# Side-chain replacements in a nanobody against a Thermoprotei methyltransferase domain protein

The target is a methyltransferase small domain-containing protein from Thermoprotei. Its modelled binding site spans helix, strand and loop residues. All structures and binding effects described here are inferred by computation, not observed in experiments.

Target sequence: MNEIILSIDDLKIKFCKQVYQPSDDSYLLYDTVKQLKLKGKIAEVGSGTGLITLMLAHNNLVIASDLNIMAAKCTLENLKNNNLDDNVDVLCCDNLTPIRDGEIFDYIVFNPPYIPTKTINEEDISWSGGKEGIEVTINFLKESIKRLKQSGRIVCVLSSIMNLKALTKYIEELGYKTKILTKKNFFFETLYVVIIEKPSI

Starting design, a 118-residue nanobody: EVQLVESGGRLVRTGGSLRLSCAASGSTFIISSMGWFRQAPGKEREVVALISFNYPLTWHADFVKGRFTISRDNAKNTVYLQMNSLKPEDTAVYYCAAEISRSDRFYWGQGTQVTVSS

Predicted complex (target, then binder):
Amino acid sequence: MNEIILSIDDLKIKFCKQVYQPSDDSYLLYDTVKQLKLKGKIAEVGSGTGLITLMLAHNNLVIASDLNIMAAKCTLENLKNNNLDDNVDVLCCDNLTPIRDGEIFDYIVFNPPYIPTKTINEEDISWSGGKEGIEVTINFLKESIKRLKQSGRIVCVLSSIMNLKALTKYIEELGYKTKILTKKNFFFETLYVVIIEKPSI
Amino acid sequence: EVQLVESGGRLVRTGGSLRLSCAASGSTFIISSMGWFRQAPGKEREVVALISFNYPLTWHADFVKGRFTISRDNAKNTVYLQMNSLKPEDTAVYYCAAEISRSDRFYWGQGTQVTVSS
């Protein structure tokens, strides 16, 4: 059995078959979220291997969700292998739909698939963002704001290959503002980690 | 700790074809993208073609479009450049390059010489 195991900080994370392997977007999000030192009740949508979830679980109550059952199982296995499963509920679901509406989460974290495609399709769920690269992220925002505290914040990855102008306009129409925390340039794209929150009173 | 090894550069006639390959090896690494660059004598190094290892995305410079094709084999950590309809101005040292996940730098091969005779 040939297992790939990532060692990062004090974590050991197994890569699982049929599960999105951590990549540049994952690591940019990990480093940024680690520096924020988040505290509270947190959801991660699209947990994958559990990289972000495991890091958050040290000091937080975490709900981790993934549409892919293999990813949800992978997250749970990695939690158990690191003795972090006591603070985390792992769900196989669409976004946060099993969670009641209400002011629940202090933070919601998401690394969306963001490649522009004509439609979201299941063969490409790990990278397809739908129309203009923003359809999946818009759906995530709709579900997330229903469950976010008034003072709650969303932390997510965006890419220069998305229609960021349209996405930012949509976020403003919801009554939120977007702040860039980190960016990094690559051959094909610039990746951003952003925080989405209500404006100050 | 990632090494890139190019192969396939040689002398060919104008109008001929050539396939370059580049394999990445070393301890634990994940490739984000790879590409081919070239440098002719007295010129700056220029990008020829790029390929993402994460997405179905490629890019080719206009001066090779329709003649060169980049491709990859993720299982072998290998990128290829199929070069058709070669011209004397394609004569250069061709370098493989890679972006590696969690690295702040690009990795480069040693280069392979392509020479196109009249």
């Amino acid at each position: 059995m040939n297992e790939i195991i990532l060692s990062i900080d004090d974590l050991k994370i197994k890569f699982c078959k049929q599960v999105y392997q951590p990549s540049d977007d994952s690591y940019l999000l990990y480093d940024t979220v680690k520096q924020l030192k988040l505290k509270g009740k947190i959801a991660e949508v699209g947990s994958g291997t559990g990289l972000i979830t495991l890091m958050l679980a040290h000091n937080n109550l975490v709900i981790a969700s993934d549409l892919n059952i293999m990813a949800a199982k992978c997250t749970l296995e990695n939690l158990k292998n690191n003795n972090l499963d006591d603070n985390v509920d792992v769900l196989c679901c669409d976004n946060l739909t099993p969670i009641r509406d209400g002011e629940i989460f202090d933070y919601i974290v998401f690394n969306p698939p963001y490649i522009p495609t004509k439609t979201i399709n299941e063969e490409d769920i790990s990278w397809s963002g739908g129309k203009e690269g923003i359809e999946v992220t818009i759906n995530f925002l709709k579900e997330s704001i229903k469950r976010l505290k008034q003072s709650g914040r969303i932390v997510c990855v965006l890419s220069s290959i998305m229609n960021l102008k349209a996405l930012t306009k949509y976020i403003e129409e919801l009554g939120y503002k977007t702040k860039i925390l980190t960016k990094k340039n690559f051959f094909f794209e610039t990746l951003y980690v952003v925080i989405i929150e209500k404006p100050s009173i | 700790e990632v090494q890139l090894v190019e192969s396939g550069g040689r002398l060919v006639r104008t109008g001929g074809s050539l396939r370059l390959s580049c394999a990445a090896s070393g301890s634990t690494f994940i490739i984000s993208s790879m590409g081919w660059f070239r440098q002719a004598p007295g010129k700056e190094r220029e990008v020829v073609a790029l390929i993402s290892f994460n997405y179905p995305l490629t890019w080719h410079a206009d001066f090779v479009k329709g003649r060169f094709t980049i491709s990859r084999d993720n299982a072998k950590n290998t990128v290829y450049l199929q070069m058709n309809s070669l011209k004397p101005e394609d004569t250069a040292v061709y370098y493989c390059a890679a972006e590696i996940s969690r690295s702040d730098r690009f990795y480069w091969g040693q280069g392979t010489q392509v020479t196109v005779s009249s």

Numbering runs sequentially along each chain, without an antibody scheme. CDR1, CDR2 and CDR3 are the binder's recognition loops. Each mutant is made from the best design so far.

## Serine 52 to tyrosine

The starting design has no reliable pose on the target, so the contacts of its CDR2 residue Ser52 are unknown. Computationally, the binder carrying tyrosine here binds less favorably than the start. The mutant also lacks a reliable pose, leaving the cost of the bulkier side chain unexplained.

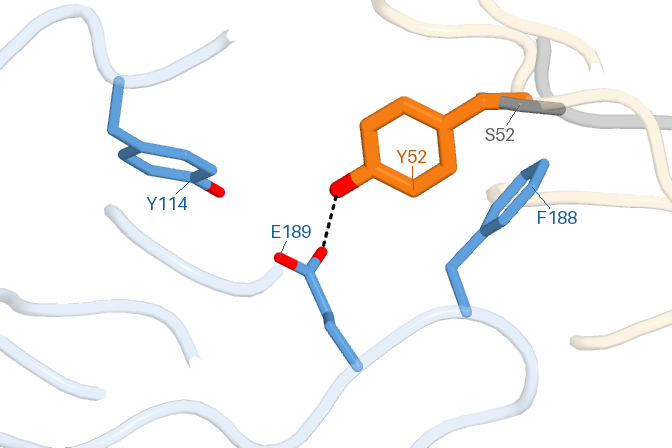
Serine 52 to tyrosine, with the old side chain gray, the new one orange, and target Tyr114, Phe188 and Glu189 blue. In every panel, a dashed line is a polar contact in that particular model; the discussion ignores those that don't recur across predictions.

## Tyrosine 55 to asparagine

Binder Tyr55, in CDR2, exchanges its aromatic ring for a small amide. This variant is predicted to behave much like the start and is not kept. Neither can be placed confidently on the target.

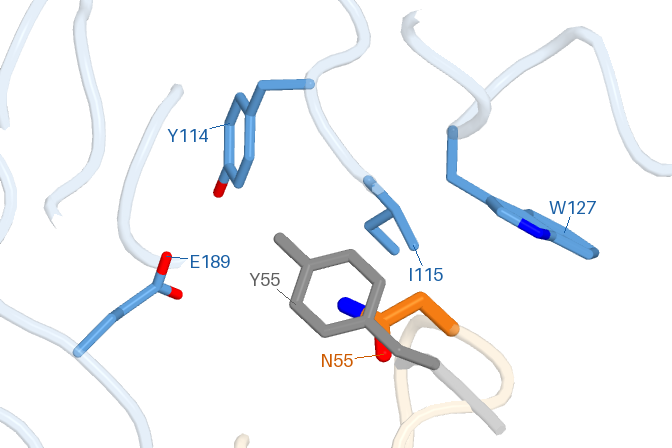
Tyrosine 55 to asparagine, with target Tyr114, Ile115, Trp127 and Glu189.

## Tyrosine 55 to valine

The same tyrosine becomes a short, branched valine. Judged against the start, this variant's predicted hold on the target is looser, and its pose is uncertain. Since asparagine is tolerated, loss of the ring alone is unlikely to be the cause.

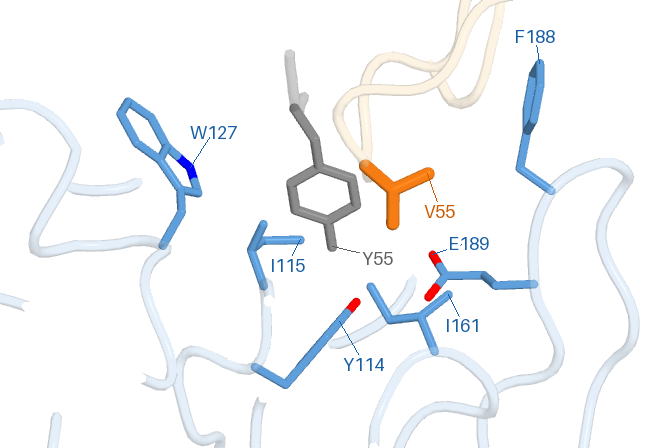
Tyrosine 55 to valine, with target Tyr114, Ile115, Phe188 and Glu189.

## Serine 33 to methionine

Binder Ser33, in CDR1, becomes a long, nonpolar methionine. In this mutant, computed binding is diminished relative to the start. No dependable pose shows why.

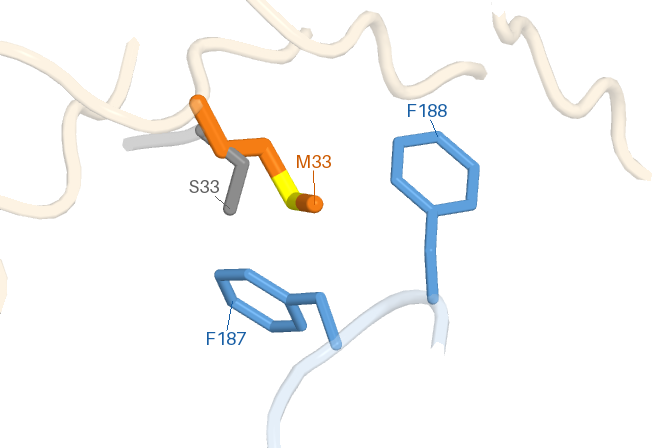
Serine 33 to methionine, with target Phe187 and Phe188.

## Arginine 102 to serine

Serine removes both the length and the positive charge of binder Arg102, in CDR3. When it is introduced, the modelled complex is weaker than the starting one. With the pose unresolved, the two losses cannot be separated.

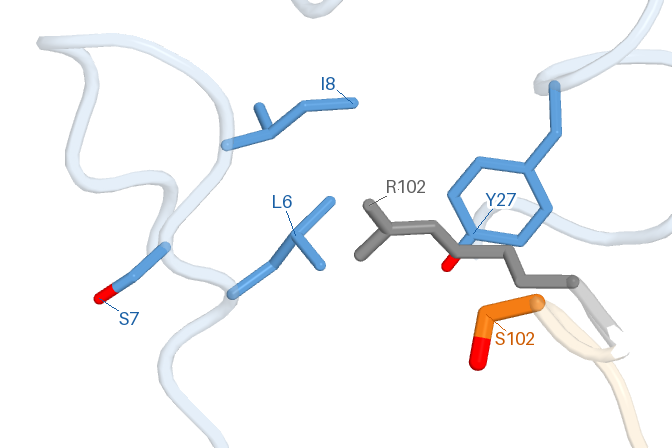
Arginine 102 to serine, with target Leu6, Ser7, Ile8 and Tyr27.

## Arginine 102 to tyrosine

Tyrosine keeps a large side chain at binder position 102, without the charge. Computationally, this mutant binds unfavorably compared with the start, again with no clear pose. Bulk alone seems a poor substitute for arginine.

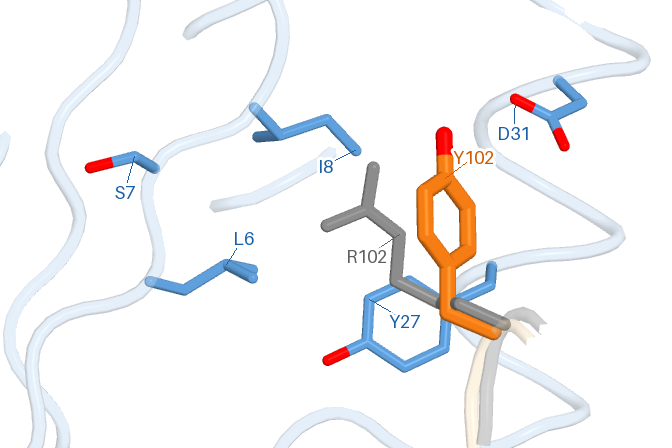
Arginine 102 to tyrosine, with target Leu6, Ile8, Tyr27 and Asp31.

## Asparagine 54 to glutamine

Glutamine extends the side chain of binder Asn54, in CDR2, by one carbon. The variant behaves in the model as a binder roughly equivalent to the start. Its contacts remain undefined, and it is set aside.

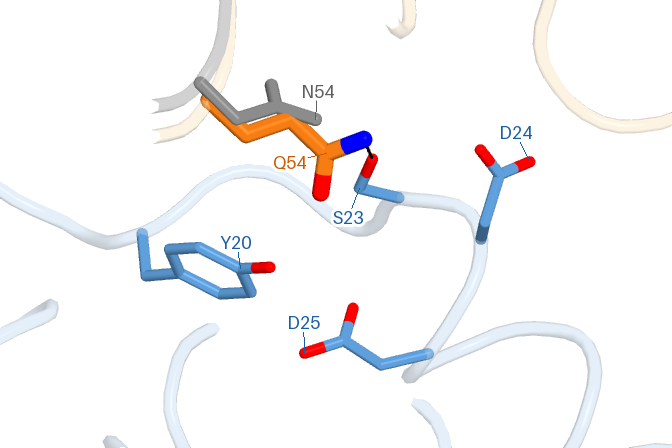
Asparagine 54 to glutamine, with target Tyr20, Ser23, Asp24 and Asp25.

## Aspartate 104 to glutamate

Binder Asp104, in CDR3, is lengthened while keeping its negative charge. Judged against the start, the predicted hold is neither appreciably firmer nor looser, and the pose is still uncertain. The start remains the best design so far.

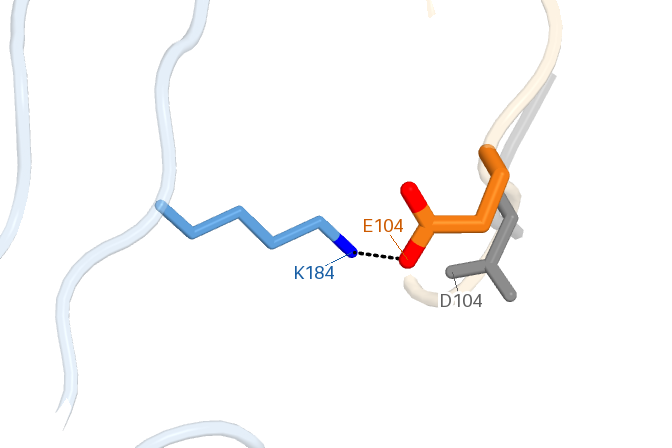
Aspartate 104 to glutamate, with target Lys184.

## Serine 101 to isoleucine

Binder Ser101, a CDR3 residue with no assignable contacts, becomes a hydrophobic isoleucine. In this mutant, predicted binding is greatly enhanced, making it the best design so far. The binder now adopts a confident pose, with Ile101 against target Ser23 and Tyr27. Burying a nonpolar side chain beside the tyrosine ring plausibly anchors CDR3.

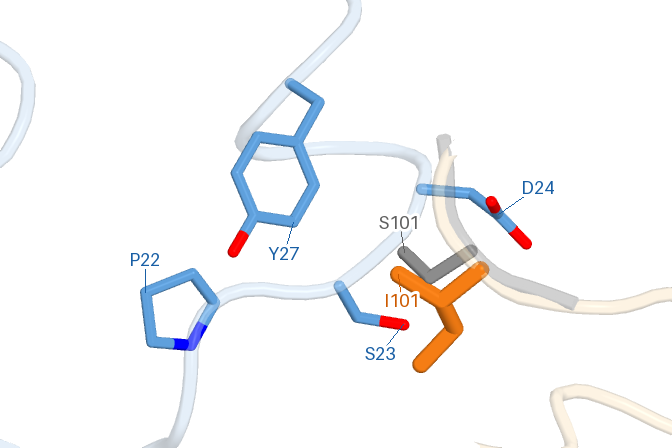
Serine 101 to isoleucine, with target Pro22, Ser23, Asp24 and Tyr27.

## Serine 33 to glycine

In the Ile101 design, binder Ser33 rests against target Phe188. When glycine is introduced, the modelled complex is weaker. Gly33 only grazes target Phe187, and binder Pro56 loses its contact with target Trp127. Together with the methionine result, this suggests that the position suits a small side chain, with glycine perhaps also loosening the loop.

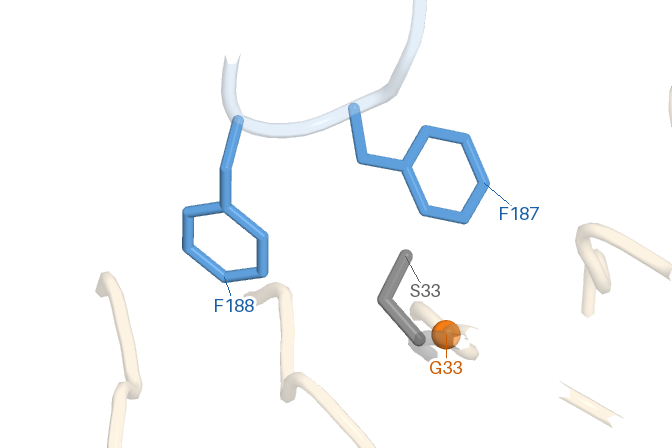
Serine 33 to glycine, with target Phe187 and Phe188.

## Phenylalanine 106 to tyrosine

Binder Phe106, in CDR3, lies against target Phe187. Computationally, the binder carrying tyrosine here binds comparably to the best design so far, and it is not kept. Tyr106 makes the same contact, so the added hydroxyl appears to contribute little.

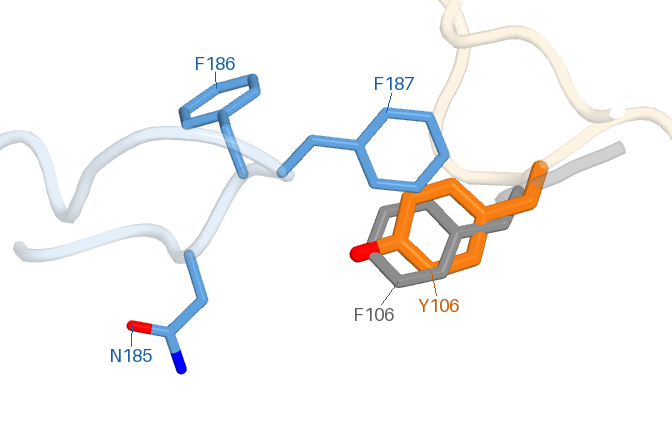
Phenylalanine 106 to tyrosine, with target Asn185, Phe186 and Phe187.

## Methionine 34 to tyrosine

Binder Met34, in CDR1, makes only marginal contact with target Phe187. The tyrosine variant is predicted to be a poorer binder than the best design so far. Tyr34 stays peripheral, but other contacts shift: binder Tyr55 moves its hydrogen bond from target Tyr20 to Tyr114, and target Phe187 gains binder Ser33 while losing Ala97. The larger ring may act indirectly, by disturbing the binder's loops.

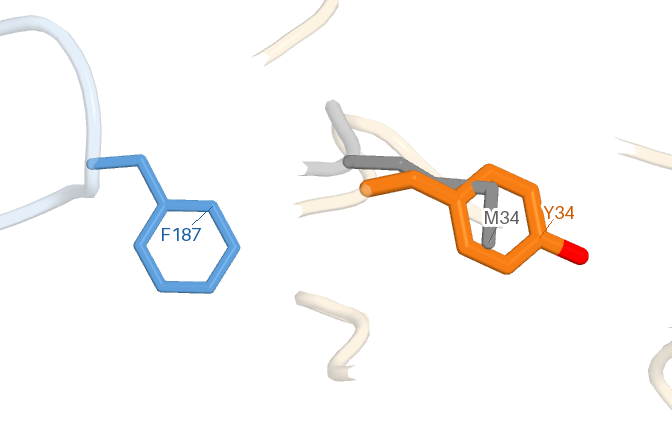
Methionine 34 to tyrosine, with target Phe187.

## Phenylalanine 106 to leucine

Binder Phe106, which contacts target Phe187, becomes a smaller, aliphatic leucine. Judged against the best design so far, this variant's predicted hold is firmer, and Leu106 is carried forward with Ile101. Target Phe187 still meets residue 106, gains binder Ser33 and loses Ala97, while binder Asn54 loses its hydrogen bond to target Ser23. Leucine may fit beside Phe187 better than either aromatic residue, though these mixed changes do not settle the reason.

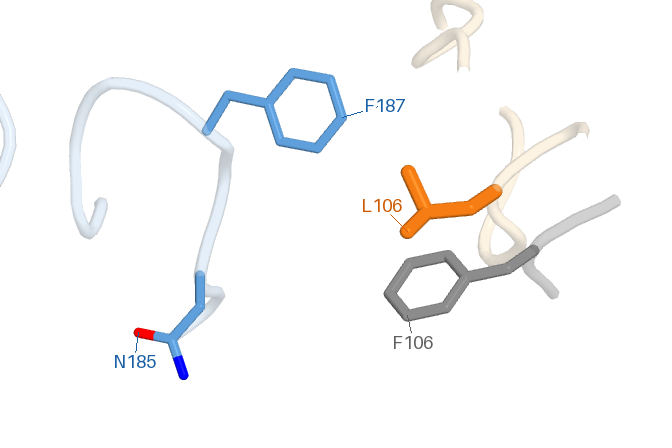
Phenylalanine 106 to leucine, with target Asn185 and Phe187.

## Tyrosine 55 to arginine

Binder Tyr55 now sits against target Ile115. In the arginine mutant, computed binding is enhanced over the best design so far, and the replacement is kept. Arg55 retains the Ile115 contact and adds a salt bridge to target Glu189. Binder Asn54 regains its hydrogen bond to target Ser23, although binder Glu99 comes near the like-charged target Asp24. Arginine probably helps by combining reach with positive charge, which neither asparagine nor valine offers in the starting background.

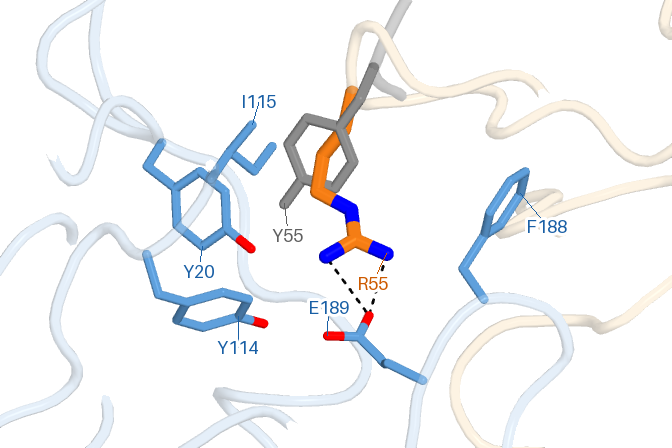
Tyrosine 55 to arginine, with target Tyr114, Ile115, Phe188 and Glu189.

## Isoleucine 101 to alanine

Binder Ile101 touches both Ser23 and Tyr27 of the target. When alanine is introduced, the predicted complex is weaker, so isoleucine stays. Ala101 reaches only Tyr27. Like serine, it is probably too small to cover this patch.

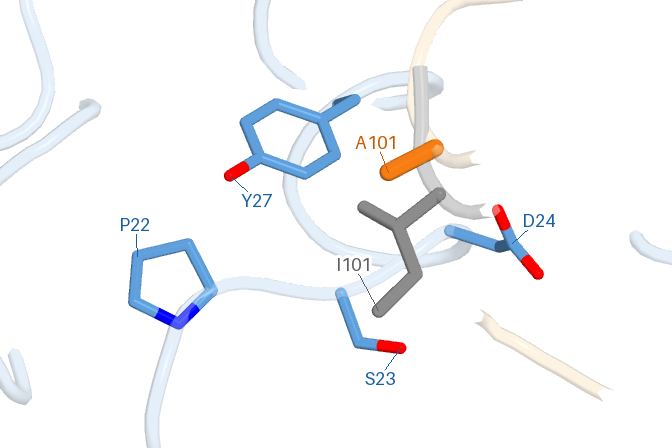
Isoleucine 101 to alanine, with target Pro22, Ser23, Asp24 and Tyr27.

## Glycine 35 to phenylalanine

Binder Gly35, in CDR1, just brushes target Phe187. In the model, the phenylalanine variant behaves as a severely compromised binder relative to the best design so far. It no longer has a reliable pose. The added ring may fill space that Phe187 needs, or distort the binder itself.

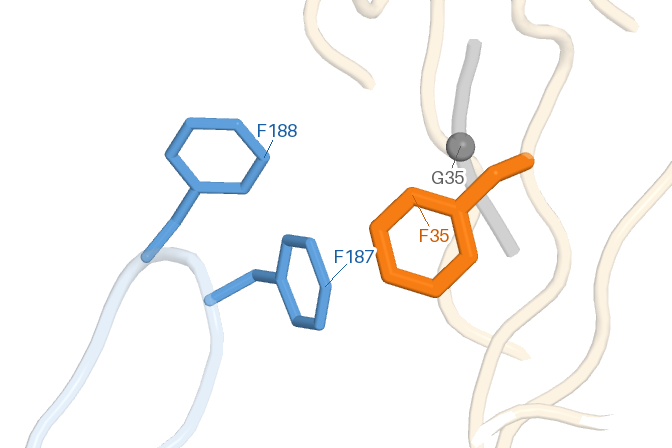
Glycine 35 to phenylalanine, with target Phe187 and Phe188.

## Isoleucine 101, leucine 106 and arginine 55 together

The best design overall carries these three replacements and is predicted to bind far better than the start, with a confidently modelled interface.

Final sequence: EVQLVESGGRLVRTGGSLRLSCAASGSTFIISSMGWFRQAPGKEREVVALISFNRPLTWHADFVKGRFTISRDNAKNTVYLQMNSLKPEDTAVYYCAAEIIRSDRLYWGQGTQVTVSS

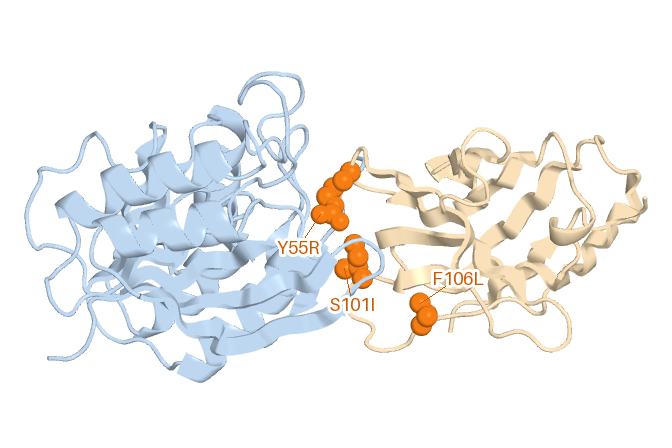
The whole final complex, with the target pale blue, the binder pale orange and side chains that differ from the start as orange spheres.

The predictions favor a binder that covers two hydrophobic patches. At target Tyr27, they favor a sizeable nonpolar side chain at position 101, where isoleucine gives the largest gain. Beside it, binder Arg102 lies on target Leu6 and Tyr27. At target Phe187 and Phe188, they favor a surface formed by binder Ser33, Phe37, Leu50, Ser52, Leu57, Glu99 and Leu106, with leucine preferred to an aromatic ring at 106.

Around these patches, the favored design pairs opposite charges: binder Arg55 with target Glu189, and binder Asp104 with target Lys184. Binder Ser32, Asn54 and Glu99 form hydrogen bonds to target Asp24, Ser23 and the Phe187 backbone, respectively.

The predictions disfavor the bulky replacements tried at binder positions 33, 34, 52 and especially 35. They also argue against glycine at 33, valine at 55, a small residue at 101, and serine or tyrosine in place of Arg102.